Side-chain preferences of a minibinder against an archaeal PIN domain protein

The target was a ribonuclease PIN domain-containing protein from Nitrosopumilus sp., possibly a single domain of it. Its site combined a hydrophobic helical surface with neighbouring loops bearing acidic and aromatic side chains. All structures and binding outcomes described here were computed, and none was measured.

Target sequence: MVIKEYVTDSNIFYMGIPFQSDFSFKYYITPEILGEINHIKKKIDGLNLLLSLKKVIIVEPSLANIAYILNKIKSLGQFGLSKPDSSILALGFQLNLPIISTDYTVINTAKFLSLDTIVPGKSNFEVKQNKKYCSICKRYFAIRFLYCNQCGNKLIFKSIKK

Starting binder, a helical protein of 91 residues: SKAEELIQAIRELQDSLAEMYKATTDEVEQRHLDQMIRDGFRLKKLVREKDLSEEFLQKAKERVERVRSQLGGKSLEELAEQVRQIVEEAQ

Predicted complex (target, then binder):
């Protein structure tokens, strides 16, 4: 039997996906996602059963991976990600597992981290291309550049539509 | 309410199924137990989302309780089919 493992956000539970999957599927969440389910959103009947059966597994990302992800989010210009969203990105990176999410910013960030992604029920999803930009020279650069080669100014991320 | 009584009967069935799942190493038994647990979630969802008659809810509760009482005494394949039939009737 091939085990299929995914990191997921809380919305996937409200869509019913972990409750309908057979035991070849395993879903990883963080304590932050569990806290969101238990304290912010509507509580979920049956979550404790899935935890007891190891169909859902709670893993806290390492502090190093959280820090890496927070720095990467900043450098990629992916503002507006919540703490729970950052935690699943860190966990997916740490475990090298695909991320299932309905949040466009989470999916886009995961793709820039070279993680596999799944968006339930969506056949089309277009990733905006990030570039580096010098606000002084008004010029675009490839992602790998840190400083403008013309004026030395620190480059910022800019999202452009392909 | 009759809806909440059925939901509780399903939870009790699912708890028993989970204990059996953890105890068995037979993959065929695991598949049938897993199927019944998943159909229990489907049935709970249908009970919450649809306006099912009190007659249906009472009869479904009796059927769920019977499946639970027959665990260990009847084949899991037969019991899984019985649970599946309740779900199909609720749809």
């Amino acid at each position: 039997m091939v085990i299929k493992e995914y990191v997921t956000d809380s919305n996937i539970f409200y869509m019913g996906i972990p409750f309908q999957s057979d035991f070849s599927f395993k879903y990883y969440i963080t304590p932050e996602i569990l806290g969101e389910i238990n304290h912010i959103k509507k509580k979920i009947d049956g979550l404790n059963l899935l935890l007891s059966l190891k169909k859902v597994i709670i893993v806290e990302p390492s502090l190093a991976n959280i820090a890496y992800i927070l720095n990467k989010i900043k450098s990629l210009g992916q503002f507006g990600l919540s703490k729970p969203d950052s935690s699943i990105l860190a966990l997916g990176f740490q475990l090298n597992l695909p991320i299932i999410s309905t949040d466009y910013t989470v999916i886009n960030t995961a793709k820039f981290l070279s993680l596999d992604t799944i968006v339930p029920g969506k056949s089309n999803f277009e990733v905006k291309q990030n570039k580096k930009y010098c606000s002084i020279c008004k010029r675009y650069f490839a992602i790998r550049f840190l400083y403008c080669n013309q004026c030395g100014n620190k480059l910022i991320f800019k999202s452009i539509k392909k | 309410s009759k809806a909440e009584e059925l939901i509780q009967a399903i939870r009790e069935l699912q708890d028993s199924l989970a204990e059996m799942y953890k105890a068995t190493t037979d993959e065929v038994e695991q598949r049938h137990l897993d199927q019944m647990i998943r159909d229990g979630f489907r049935l709970k969802k249908l009970v919450r989302e649809k306006d099912l008659s009190e007659e249906f809810l009472q009869k479904a509760k009796e059927r769920v309780e019977r499946v639970r009482s027959q665990l260990g005494g009847k084949s899991l394949e037969e019991l899984a089919e019985q649970v599946r039939q309740i779900v199909e009737e609720a749809q």

On the target, F19, Q20, L49, L50, S52 and L53 lay in helices, and S21, D22, F23, D45 and G46 in loops. The binder faced them with its first two helices. Each design introduced substitutions into the best binder so far, called the template, and was compared with it. Residues below belong to the binder unless assigned to the target.

The first design combined R11→Q and K22→F in helix 1 with D34→E in helix 2. R11 had formed a salt bridge with target D45, K22 had grazed target S52 and L53, and D34 had rested against target D22 and F23. The variant was predicted to be far less able to bind. It could not be placed reliably, although removing the charge that paired with target D45 was one plausible cause.

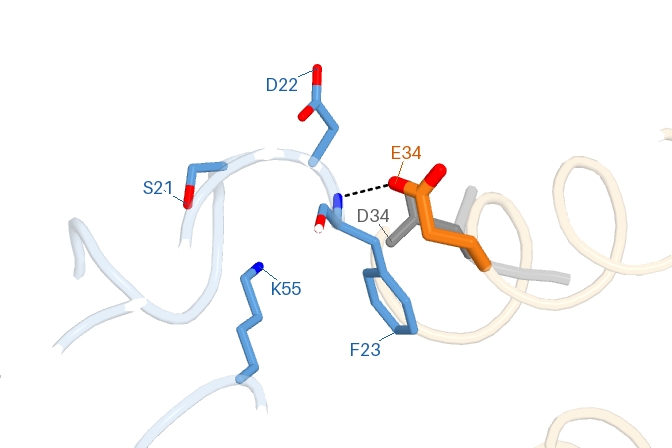
D34→E near target D22 and F23, with old side chains gray, new ones orange and target residues blue. Only one of the repeated predictions is pictured each time, with dashes for its possible hydrogen bonds; the discussion ignores those that don't recur across predictions.

The next design carried R38→S in helix 2, G72→E in a loop and A90→V in helix 4. Only R38 had held steady contacts, lying along target Q20, S21 and D22. In the model, these substitutions sharply reduced binding. S38 merely brushed target F19, Q20 and S21, suggesting that serine was too short to replace arginine.

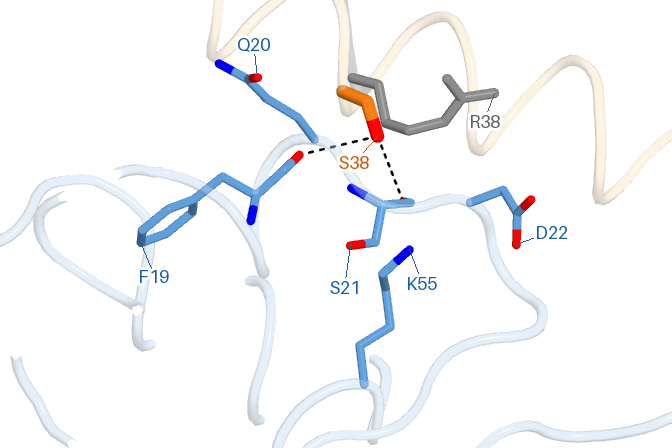
R38→S near target Q20, S21 and D22.

R38→S was then paired with S75→D in a loop and A80→V in helix 4, both outside the interface. This variant looked, computationally, like a much worse binder than the template. Its position on the target was uncertain, but the recurrence cast suspicion on the loss of R38.

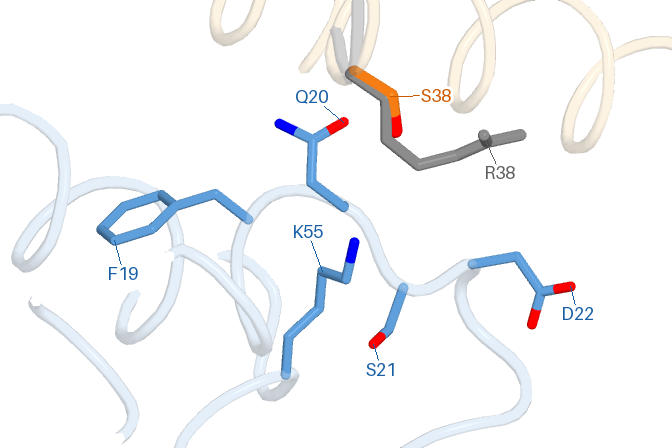
R38→S, overlaid on the template's pose, near target Q20, S21 and D22.

Another design joined Q14→P in helix 1 with R38→A and F41→Y in helix 2. Q14 had touched target L49, while F41 had nestled among target F19, G46, L49 and L50. So altered, the binder was expected to bind much less strongly. No dependable complex emerged. Proline might have disturbed the helix, alanine lacked arginine's reach, and tyrosine brought a hydroxyl to a nonpolar surface.

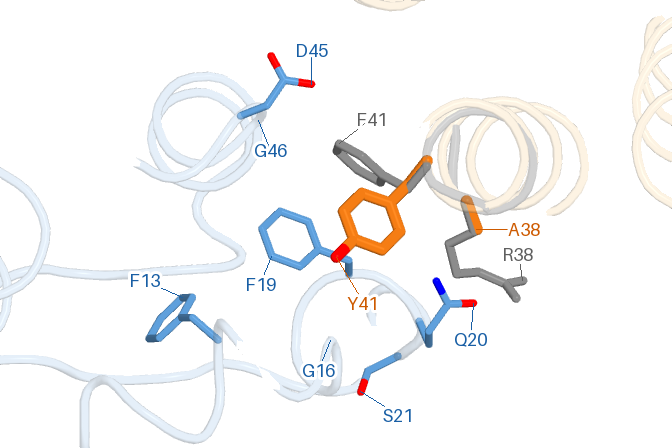
F41→Y and R38→A, overlaid on the template's pose, near target F19, Q20 and G46.

R38→S was next accompanied by R42→Q and Q82→A. R42, in helix 2, had hydrogen-bonded to target Q20, whereas Q82, in helix 4, had no lasting contact. Introduced into the template, they produced a large predicted loss in binding. The binding mode was unresolved, perhaps because both arginines beside target Q20 were gone.

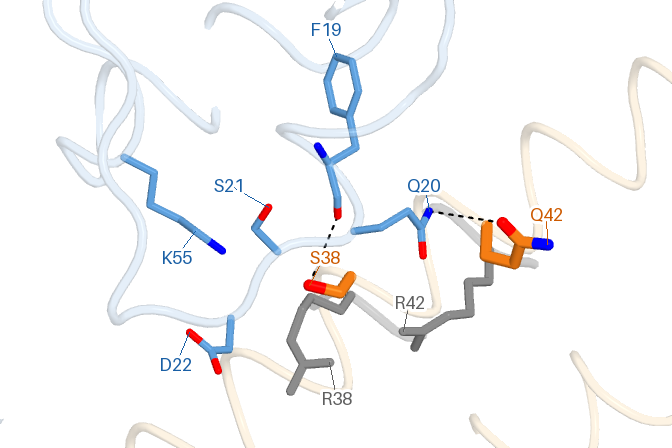
R38→S and R42→Q near target Q20, S21 and D22.

Y21→F, R38→S and R48→Q followed. Y21, in helix 1, had leaned on target F23, and R48, in helix 2, had formed a salt bridge with target D45. Predicted affinity showed a steep decline from the template. F21 met target F23 and L53, R31 reached target F23, and S38 hydrogen-bonded to the backbone of target S21, but Q48 only skimmed target K43. The new contacts apparently could not replace those of the arginines.

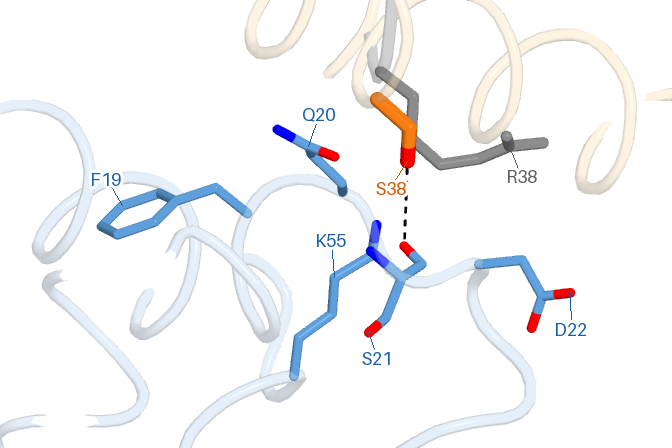
R38→S near target F19, Q20, S21 and D22.

The following design comprised K22→H, I37→F and R48→T. I37, in helix 2, had lain against target F23. The variant was thought, from modelling, to bind far more weakly, and its orientation remained uncertain. Threonine could not preserve the salt bridge of R48, and the larger ring at 37 might have crowded the interface.

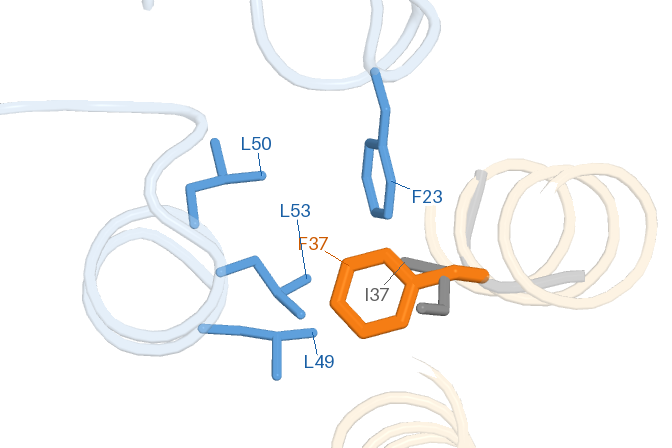
I37→F, overlaid on the template's pose, near target F23, L50 and L53.

K22→E, D34→T and F41→K altered residues that had faced target S52, F23 and the hydrophobic surface around L49, respectively. Their computed effect was to reduce binding severely. No trustworthy placement was found, though burying a charged lysine among nonpolar residues would probably have been costly.

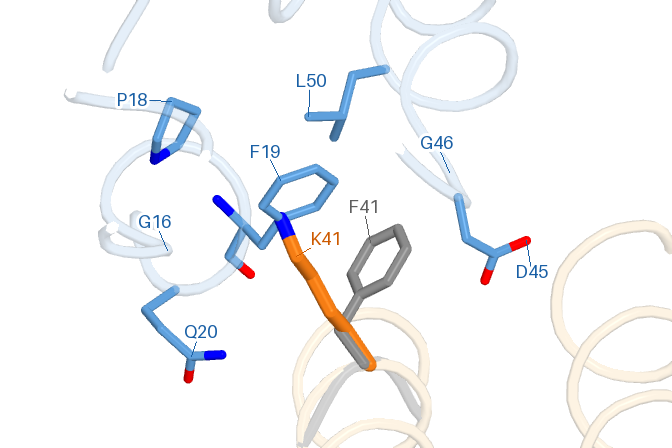
F41→K, overlaid on the template's pose, near target F19, G46 and L50.

D34→E was revisited with K45→R in helix 2 and E62→V in helix 3. Of the old residues, only D34 had a steady contact, with target D22 and F23. The variant looked like a better binder in the prediction and became the template. E34 kept those contacts and hydrogen-bonded to the backbone of target F23, despite lying near the like charge of target D22. R45 bonded to the backbone of target M15, while R38 traded packing against target Q20 for a bond to its backbone and reached target F23. Longer side chains may have made backbone groups accessible, but no substitution was isolated, and D34→E had also featured in a weaker design.

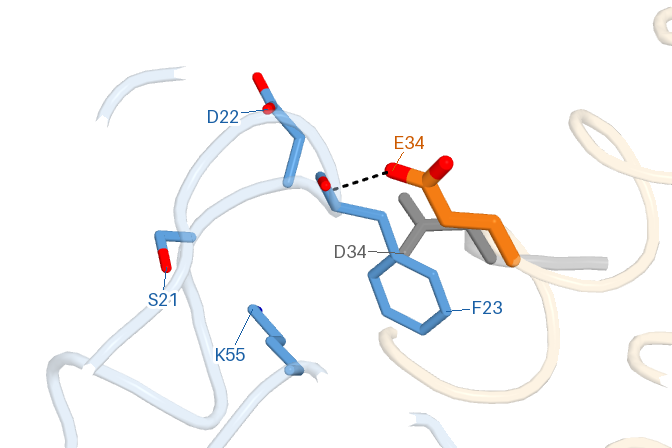
D34→E near target S21, D22 and F23.

This template received E34→D, F41→M and R48→N, affecting the backbone bond to target F23, the hydrophobic packing and a salt bridge to target D45. With these changes, it was predicted to bind far less strongly. The complex was poorly defined, but the loss of reach, aromatic shape or charge could each have contributed.

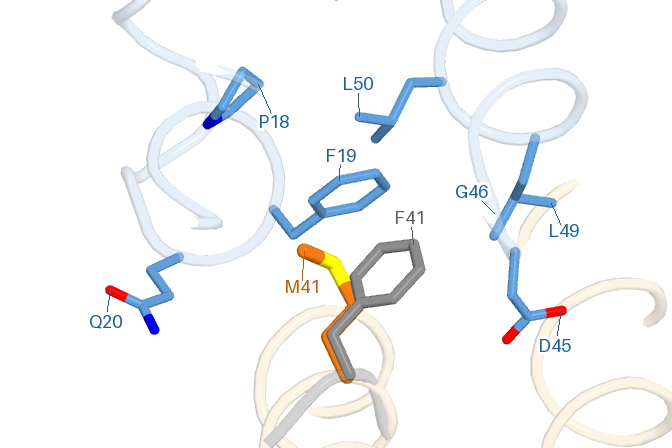
F41→M, overlaid on the template's pose, near target F19, L49 and L50.

Next came D15→P in helix 1, D26→S in a loop and L57→F in helix 3. D15 had lightly touched target L49, and the others had no persistent contacts. Together they produced a predicted gain in binding, and all were carried into the template. P15 remained marginal, A18 gained contact with target L49, and R48 stopped packing against target D45 but kept its salt bridge. These small shifts did not clearly explain the gain, particularly as proline usually strains a helix.

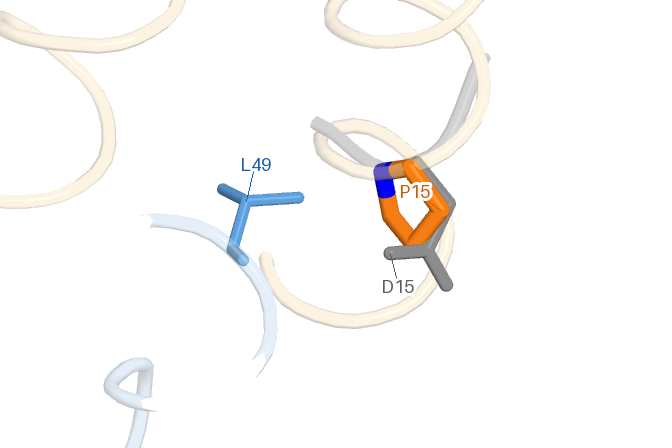
D15→P near target L49.

The reversion P15→D was combined with R38→S and F41→L. P15 had grazed target L49, R38 had engaged target Q20, D22 and F23, and F41 had covered target F19, L49 and L50. Modelled affinity fell far below the template's. No reliable arrangement was obtained, possibly because both central side chains had shrunk.

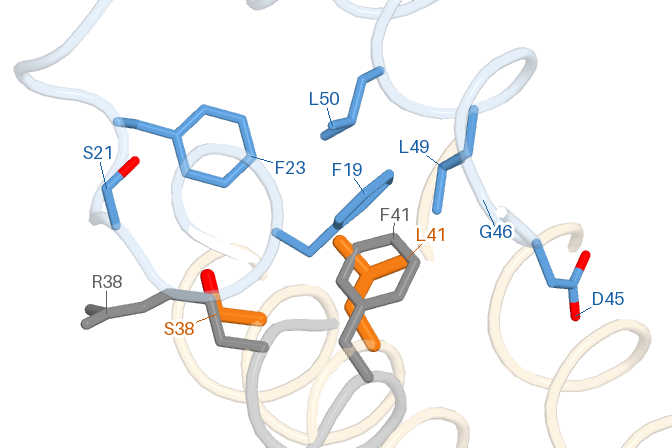
F41→L and R38→S near target F19, S21, L49 and L50.

Another design introduced K22→T, E34→W and I37→L. In the template, K22 hydrogen-bonded to target S52, E34 bonded to the backbone of target F23, and I37 touched target F23 and L53. The variant was judged by the model about as able to bind, so the template stayed. T22 only brushed target S52. W34 bonded to the backbone of target S21 and spread across target F23, L50, L53 and K55, while L37 met target L49 and L53. E27, Q30 and R31 gathered around target F23, but R38 lost its contacts there and with target Q20 and D22. New packing seemingly offset the losses.

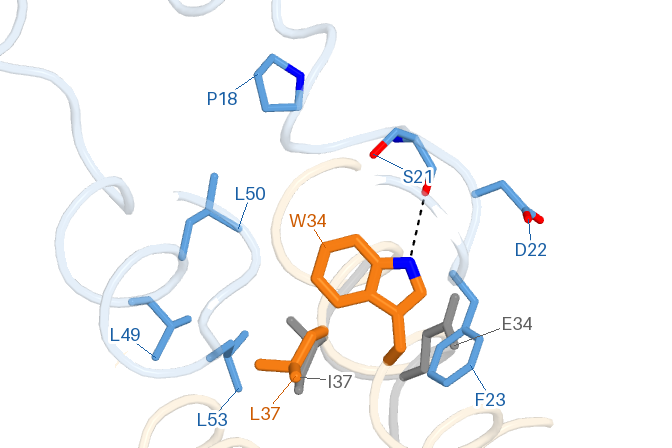
E34→W and I37→L near target F23, L50 and L53.

R38→S and F41→L were also tested with A60→I, at a helix 3 position without stable target contact. The predicted effect was a large reduction in binding, again without a credible pose. Since P15 was retained, the changes at 38 and 41 became the likelier explanation for the earlier loss too.

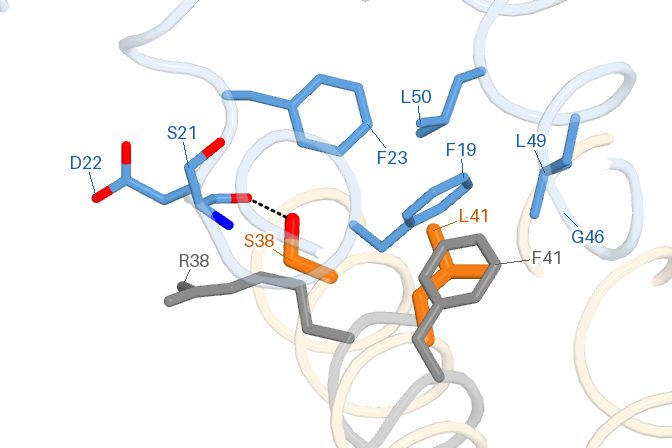
F41→L and R38→S near target F19, D22, L49 and L50.

R38→S was then joined by R45→P and R48→K, all in helix 2. R45 by now only skimmed target Q20, and R48 still paired with target D45. The variant looked like a far worse binder in the model. S38 bonded to the backbone of target S21, and R42 engaged target Q20, which P45 grazed. However, K48 held no steady contact, and E34 moved away from target D22 and lost its backbone bond. Positive charge alone seemed insufficient at 48, although proline might also have distorted the helix.

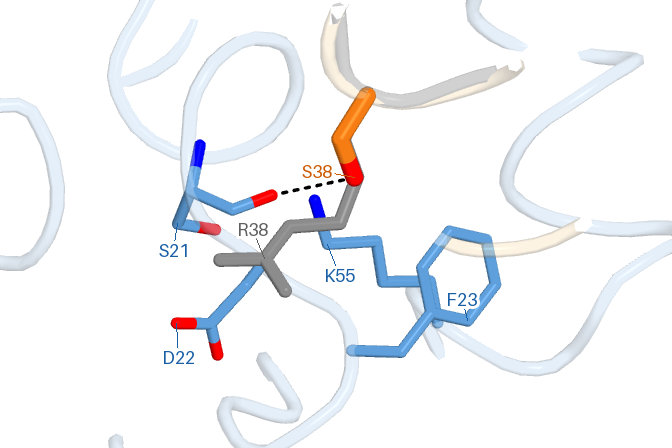
R38→S, with the template overlaid on the new pose, near target S21, D22 and F23.

The best design overall carried D15→P, D26→S, D34→E, K45→R, L57→F and E62→V. It was predicted to bind far better than the starting binder, with a confidently modelled interface.

Final sequence: SKAEELIQAIRELQPSLAEMYKATTSEVEQRHLEQMIRDGFRLKRLVREKDLSEEFFQKAKVRVERVRSQLGGKSLEELAEQVRQIVEEAQ

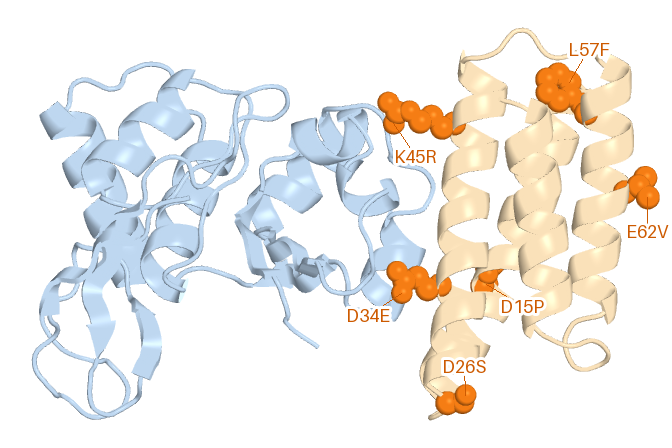
The final complex, with the target pale blue, the binder pale orange and the substituted side chains as orange spheres.

The predictions favored a hydrophobic centre, with F41 against target F19, L49 and L50, supported by Q14, A18, Y21 and an aliphatic residue at 37 across target L49, L53 and F23. Beside the target's D22 loop, they favored arginine at 38 and a side chain at 34 able to reach the backbone, either glutamate or, in a rearranged interface, tryptophan. Target D45 was best met by the basic group of R11, K44 and R48, whereas the bond from K22 to target S52 appeared dispensable. The changes to avoid were shortening R38, replacing F41 and exchanging R48, even for lysine. Each accompanied large predicted losses whenever tried, although always alongside other substitutions, so their individual costs remained inferences.